# Designing a nanobody against Maturase K

The target is Maturase K from Rotaria, possibly a single domain of it: MIKLHSLTHLTMTLYNLEFDDFEEFLLKLCSPLQLFDAKIKSRDRSYLNADRWERFISQNMTSLIRFTFRYSDIIDDEFELTFYHSLINRFTSSFWIDRKWFFKLFIKENELIYSIRPYQYVSRDRKLQI

The starting nanobody, numbered sequentially along its chain: QVQLVESGGGLVQAGGSLRLSCAASGSISSINIIGWYRQAPGKQRELVAAIFKNGATIYADSVKGRFTLSRDNAKNTVYLQMNSLKPEDTAVYYCNVLGDTNYWGQGTQVTVSS

Modelled complex:
């Protein structure tokens, strides 16, 4: 598969795309992406699988510097919420930490929103108080 | 192996609409991902949008909300509806099976005047 010349930045919105299809898209795109920004509205919880993302990025997106995505899904039941908490805890391996790709989970109305974004510390927040 | 032919380009004023067609020489029902690309003068070819056989779609943020893909497997055709066109959309538009880098049609010219 021949890479698209010079495609290093991709910003996209995905609707109802299963993660398997998303992986196929990225493989077939075959581009040395450096910046990837995606907004994903899907019922496929595979997008929250940290180990799968780590393997895919490590094997196929080796030029990636900036990874931003927002996953959203409709919340059905409180049982589903505790499951999502267990998934978010897996985005804490050295792979994610070393890259400063941090995850944030919040709920707005009946919608779960799960995002990855670069984190930057604000140094003045560490000022000592007397 | 399936040949894809672009049509429907033309000259249109800003704010106008065009509908591009990507017609296949054979069945597209087994082809998972078909993409629309564009190439402006002096720029590299970029992906604009893609459609899966199950109807899922992907849009570049530069065209999101203005462009709509659709797929008619009975007619072996993919359509790109382009609304609210801007001069920045001026380009040759190509459709292709995603991942096929060996075959490109002639494309269809879209020119958006101010």
């Amino acid at each position: 598969m021949i890479k698209l010349h010079s495609l290093t930045h991709l910003t996209m919105t995905l609707y109802n795309l299963e993660f398997d299809d998303f992986e196929e898209f990225l493989l077939k795109l075959c581009s040395p992406l450096q910046l990837f920004d995606a907004k994903i509205k899907s019922r496929d919880r595979s997008y929250l699988n940290a180990d799968r993302w780590e393997r895919f990025i490590s094997q196929n997106m080796t030029s990636l510097i900036r990874f931003t995505f927002r996953y959203s899904d409709i919340i059905d039941d409180e049982f589903e919420l505790t499951f999502y908490h267990s998934l978010i805890n897996r985005f804490t391996s050295s792979f994610w930490i070393d890259r400063k790709w941090f995850f944030k989970l919040f709920i707005k109305e009946n919608e779960l929103i799960y995002s990855i974004r670069p984190y930057q510390y604000v140094s003045r927040d560490r000022k000592l108080q007397i | 192996q399936v040949q894809l032919v672009e049509s429907g380009g033309g000259l249109v004023q800003a704010g106008g609409s065009l509908r591009l067609s990507c017609a296949a020489s054979g069945s597209i029902s087994s082809i998972n991902i078909i993409g629309w690309y564009r190439q402006a003068p002096g720029k590299q070819r970029e992906l604009v949008a893609a459609i899966f056989k199950n109807g899922a779609t992907i849009y570049a943020d530069s065209v999101k909300g203005r462009f709509t893909l659709s797929r008619d497997n009975a007619k072996n055709t993919v359509y790109l509806q382009m609304n609210s066109l801007k001069p920045e959309d001026t380009a040759v538009y190509y459709c292709n099976v995603l991942g096929d880098t060996n075959y490109w049609g002639q494309g269809t010219q879209v020119t958006v005047s101010s």

All structures and binding effects here are computed estimates that experiments would have to confirm.

1. Nanobody phenylalanine 52 to glycine and leucine 98 to lysine: keep or toss? Prediction: toss; binding worsens sharply. In the starting design, Phe52 in the CDR2 loop rests against target Leu17 and Asp21, while Leu98 in CDR3 meets target Phe25 and Lys28. The variant has no reliable pose, plausibly because it removes a ring and brings a charge to a largely oily surface.

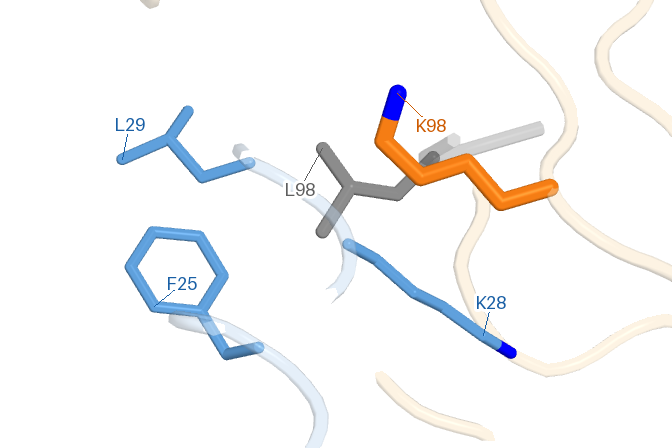
Leucine 98 to lysine, overlaid on the earlier pose, with the old side chain gray, the new one orange and target Phe25, Lys28 and Leu29 blue. In every panel, a dashed line is a polar contact in that particular model; the description keeps to bonds found in a majority of the models.

2. Should I expect isoleucine 58 to glutamate, glycine 99 to serine and asparagine 102 to tyrosine to boost binding? Prediction: no, expect a steep decline. Binder Ile58 sits among target Met12, Leu14, Leu17 and Phe25, whereas the other two positions hardly engage. No convincing complex emerges, and burying a carboxylate in that hydrophobic patch is the likeliest cause.

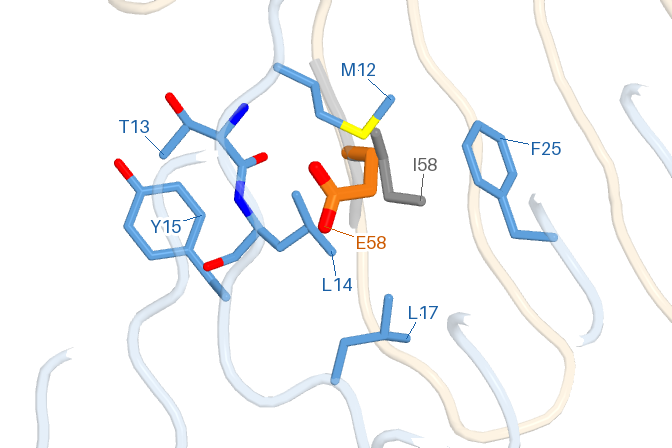
Isoleucine 58 to glutamate, overlaid on the earlier pose beside target Met12, Leu14, Leu17 and Phe25.

3. Do phenylalanine 52 to methionine and aspartate 100 to glycine compromise recognition of the target? Prediction: no, recognition improves. The flexible methionine preserves packing against target Leu17 and Asp21, and position 100 has no stable contact either way. Binder Asn32 and Ile33 gain packing against target Glu24 and Lys28, respectively. Neither substitution can take sole credit, and both enter the current lead.

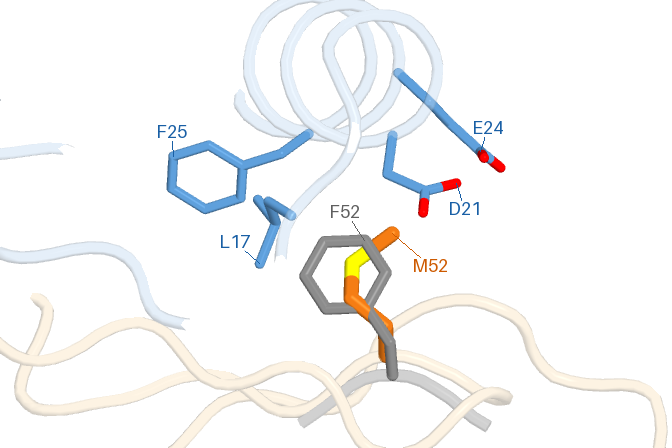
Phenylalanine 52 to methionine near target Leu17 and Asp21.

4. Are threonine 57 to tyrosine and leucine 98 to phenylalanine a help, a hindrance or neither? Prediction: a major hindrance. Binder Phe98 reaches beyond target Phe25 to Lys28 and Leu29, but position 57 loses its backbone hydrogen bond to target Tyr15. Extra helix contact may be poor compensation for disturbed pairing with the target's strand.

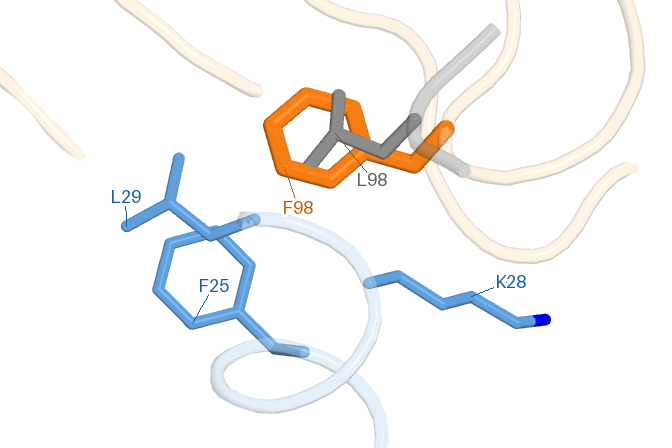
Leucine 98 to phenylalanine near target Phe25, Lys28 and Leu29.

5. Do isoleucine 33 to tyrosine and threonine 57 to asparagine favor or disfavor binding? Prediction: they strongly disfavor it. In CDR1, Tyr33 gives up target Phe25 and hydrogen-bonds to target Glu24, which binder Asn32 releases. Position 57 again loses its bond to target Tyr15, so either substitution could be responsible.

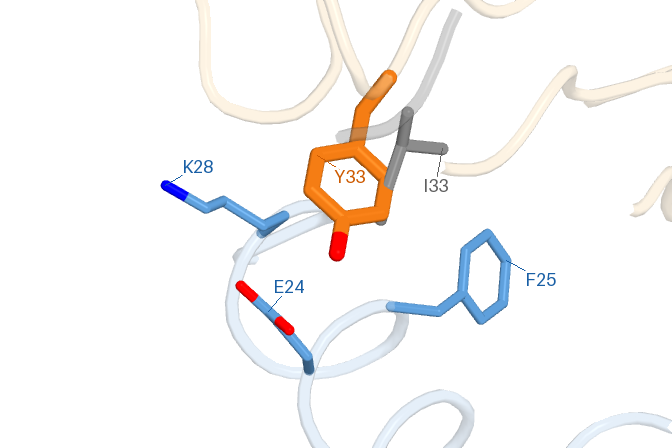
Isoleucine 33 to tyrosine near target Glu24, Phe25 and Lys28.

6. Tyrosine 59 to serine and asparagine 102 to aspartate: keep or toss? Prediction: toss; binding is much weaker. Serine retains the backbone bond to target Thr13 but no longer leans on target Tyr15, whose bond to binder Thr57 also disappears. The aspartate only grazes target Met1. Serine may be too small to support the strand pairing.

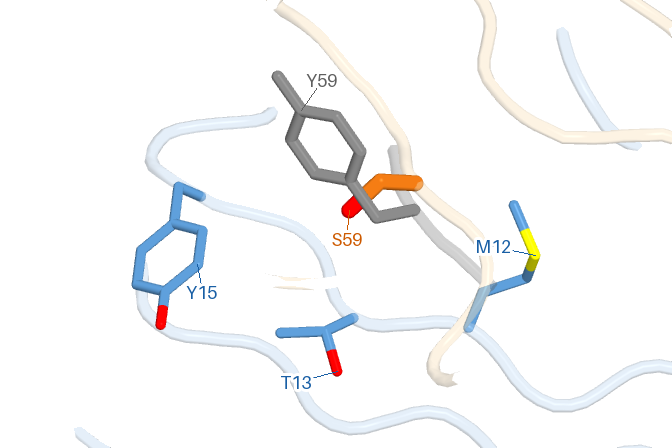
Tyrosine 59 to serine near target Thr13 and Tyr15.

7. Should I expect a boost from asparagine 54 to glutamine and tyrosine 103 to arginine? Prediction: no, expect a large drop. Glutamine keeps the hydrogen bond to target Asp21, and position 103 makes no lasting contact before or after. Binder Tyr37 loses touch with target Leu4, but the contacts do not explain so large an effect.

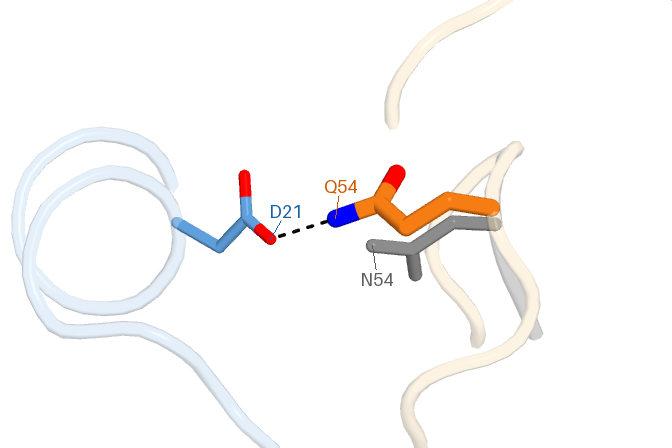
Asparagine 54 to glutamine near target Asp21.

8. Do alanine 56 to glycine, threonine 57 to arginine and tyrosine 59 to aspartate compromise recognition? Prediction: no, it improves. Position 56 gives up packing against target Leu17, but positions 57 and 59 keep their backbone bonds, and both now lie against target Tyr15. Arginine's long side chain may suit that ring. Binder Asn32 also gains a hydrogen bond to target Asp21. All three substitutions join the current lead.

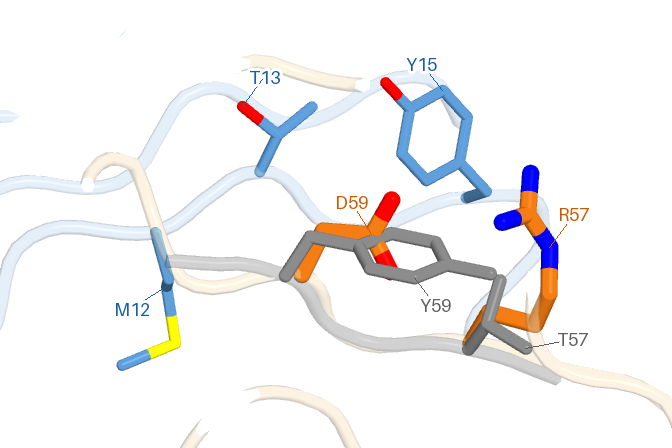
Tyrosine 59 to aspartate and threonine 57 to arginine near target Thr13 and Tyr15.

9. What is the verdict on methionine 52 to phenylalanine with lysine 53 to glycine: help, hindrance or neither? Prediction: neither, really. The ring adds contact with target Phe25, and binder Ile58 reaches target Phe22, while position 53 stays unengaged. The extra packing brings no clear net gain, so the current lead stands.

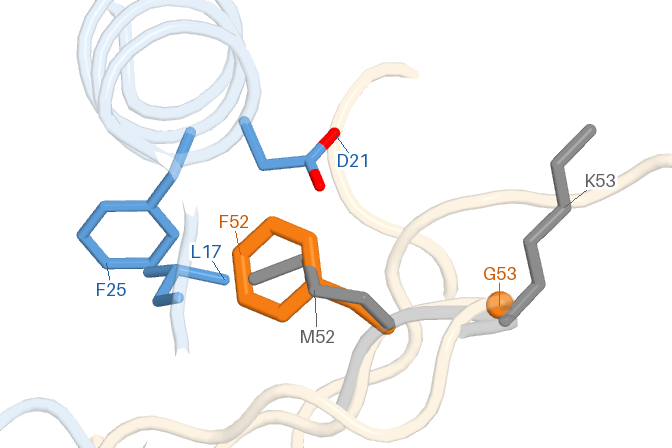
Methionine 52 to phenylalanine and lysine 53 to glycine, with target Leu17, Asp21 and Phe25.

10. Do arginine 57 to isoleucine, isoleucine 58 to methionine and asparagine 102 to methionine favor or disfavor binding? Prediction: they heavily disfavor it. Positions 57 and 58 keep their partners, but position 102 loosens from target Ile2. Binder Asn32 loses its bond to target Asp21, and binder Asp61 its packing against target Met12. Side-chain shape may matter here as well as hydrophobicity.

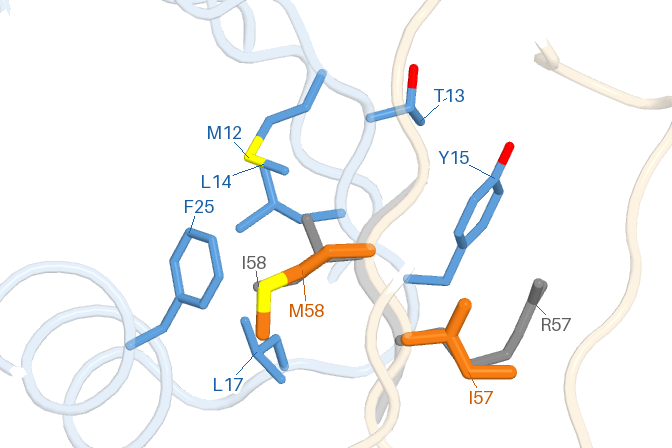
Isoleucine 58 to methionine and arginine 57 to isoleucine near target Leu14, Tyr15 and Phe25.

11. Isoleucine 33 to leucine, aspartate 59 to tryptophan and threonine 101 to isoleucine: keep or toss? Prediction: toss; binding falls substantially. Positions 33 and 59 retain their contacts, and position 101 loses only a glancing one. However, binder Arg57 stops packing against target Tyr15, perhaps crowded by the tryptophan, and binder Asn32 sheds contacts with target Asp21 and Glu24.

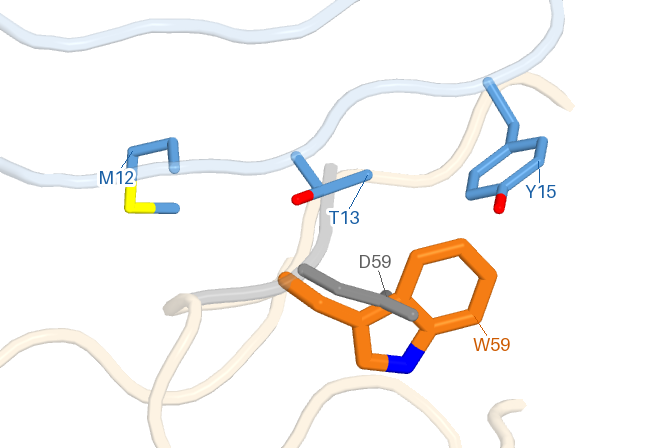
Aspartate 59 to tryptophan near target Thr13 and Tyr15.

12. Should I expect arginine 57 to threonine and isoleucine 58 to phenylalanine to boost binding? Prediction: no, expect a severe decline. The old pair holds target Tyr15 and the adjoining hydrophobic patch, while the variant cannot be placed reliably. Since threonine served in earlier leads, an oversized ring at 58 is the stronger suspect.

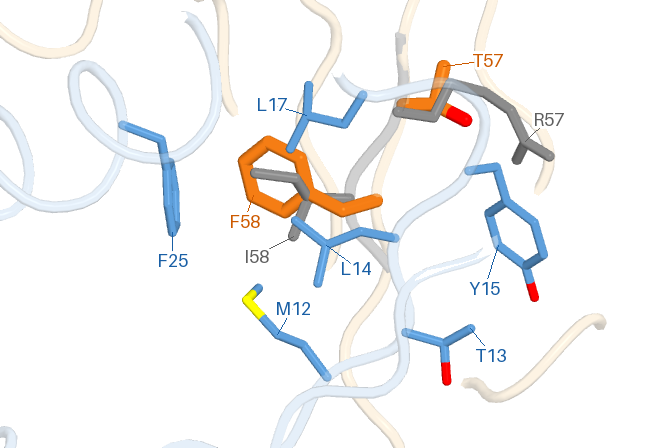
Isoleucine 58 to phenylalanine and arginine 57 to threonine, with target Leu14, Tyr15 and Phe25.

13. Do asparagine 32 to glycine and aspartate 59 to tyrosine compromise recognition? Prediction: yes, recognition suffers. Glycine forfeits the hydrogen bonds to target Asp21 and Glu24. Tyrosine keeps the contacts at 59, but, as with tryptophan, binder Arg57 no longer rests against target Tyr15. Both losses could contribute.

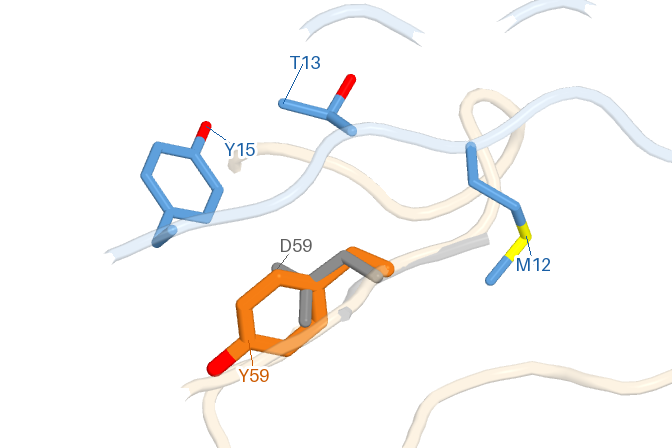
Aspartate 59 to tyrosine near target Thr13 and Tyr15.

14. Are methionine 52 to arginine and isoleucine 58 to leucine a help, a hindrance or neither? Prediction: a serious hindrance. Both old side chains touch target Leu17, and the variant finds no dependable binding mode. A charge beside the hydrophobic patch, or altered branching within it, could spoil the fit.

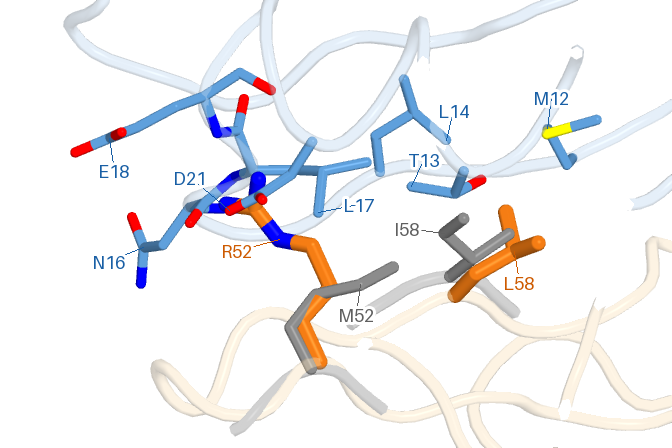
Isoleucine 58 to leucine and methionine 52 to arginine, overlaid on the earlier pose beside target Leu14, Leu17 and Asp21.

15. Do methionine 52 to phenylalanine and glycine 99 to serine favor or disfavor binding? Prediction: they favor it. As in design 9, binder Phe52 gains target Phe25 and binder Ile58 gains target Phe22; now framework Leu47 also meets target Leu10. The serine has no persistent contact, so it may help indirectly, or losing binder Lys53 may have masked the ring's benefit earlier. Both substitutions enter the current lead.

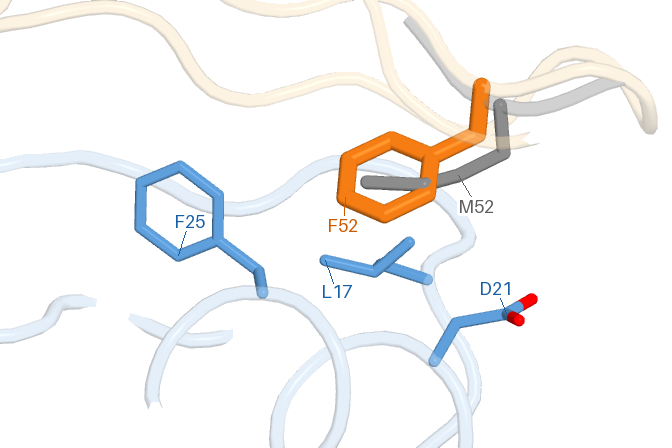
Methionine 52 to phenylalanine near target Leu17, Asp21 and Phe25.

16. Leucine 98 to proline and glycine 100 to threonine: keep or toss? Prediction: either; binding is about the same. Proline keeps target Lys28 but lets go of Phe25 and Leu29, suggesting that this packing is dispensable. Position 100 remains unengaged, and the current lead is retained.

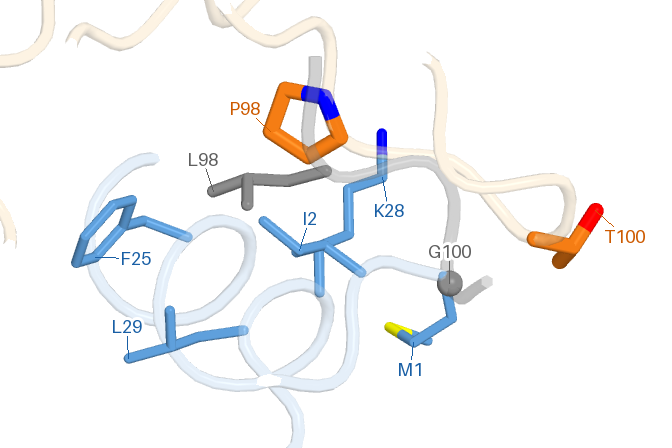
Leucine 98 to proline and glycine 100 to threonine, with target Phe25, Lys28 and Leu29.

17. Should I expect a boost from glycine 56 to alanine and arginine 57 to threonine? Prediction: no, expect much weaker binding. Alanine regains target Leu17, while threonine keeps the backbone bond to target Tyr15 without arginine's packing. Binder Asn54 also loses its bond to target Asp21. This suggests that Gly56, Arg57 or both matter to the current lead.

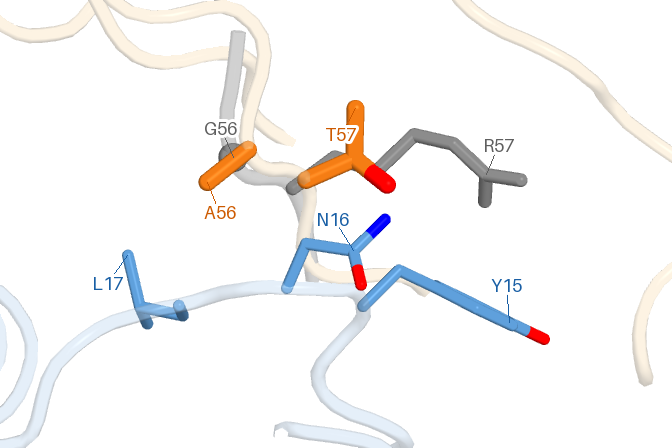
Arginine 57 to threonine and glycine 56 to alanine near target Tyr15 and Leu17.

18. Do phenylalanine 52 to tyrosine and glycine 56 to phenylalanine compromise recognition? Prediction: yes, badly. Binder Phe52 nestles against target Leu17, Asp21 and Phe25, and the glycine skims target Tyr15 through Leu17. The variant yields no trustworthy pose, perhaps because there is little room for an added hydroxyl or ring.

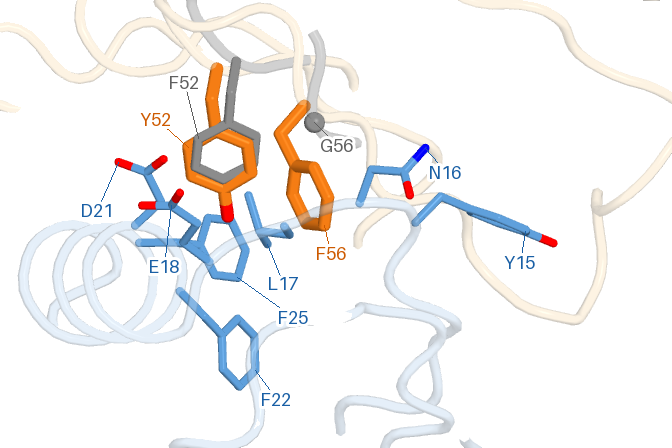
Phenylalanine 52 to tyrosine and glycine 56 to phenylalanine, overlaid on the earlier pose beside target Leu17, Asp21 and Phe25.

Design 15 is the best overall, with a confidently modelled interface and far better predicted binding than the start. It carries Gly56, Arg57, Asp59, Ser99 and Gly100, with position 52 back at phenylalanine: QVQLVESGGGLVQAGGSLRLSCAASGSISSINIIGWYRQAPGKQRELVAAIFKNGGRIDADSVKGRFTLSRDNAKNTVYLQMNSLKPEDTAVYYCNVLSGTNYWGQGTQVTVSS

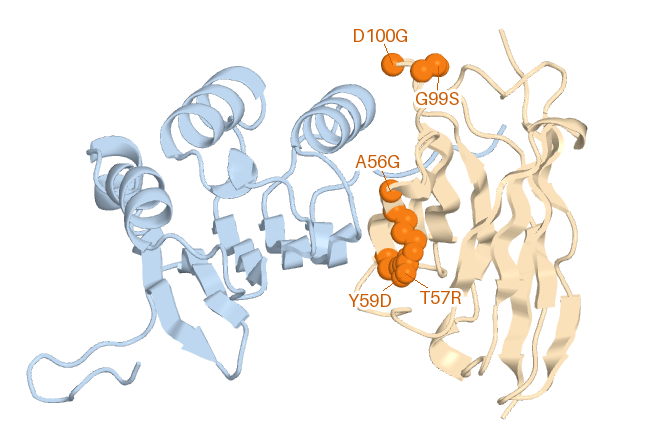
The final complex, with the target pale blue, the binder pale orange and side chains that differ from the start as orange spheres.

## What this target wants

The predictions favor backbone pairing from binder Arg57, Asp59 and Asp61 to target Tyr15, Thr13 and Thr11, respectively. Side-chain packing against target Tyr15 and a salt bridge from binder Asp61 to target Lys39 accompany it. They also favor hydrophobic cover around target Leu17 and Phe25, centered on binder Ile58 and supported by Ile33, Leu47 and phenylalanine or methionine at 52. The target's acidic Asp21 and Glu24 suit hydrogen-bond donors such as binder Asn32 and Asn54.

The predictions argue against replacing binder Ile58, charging positions 52 or 98, enlarging Gly56 or disturbing the strand pairing. Each of these warnings comes from substitutions made in combination, so the individual effects remain inferences.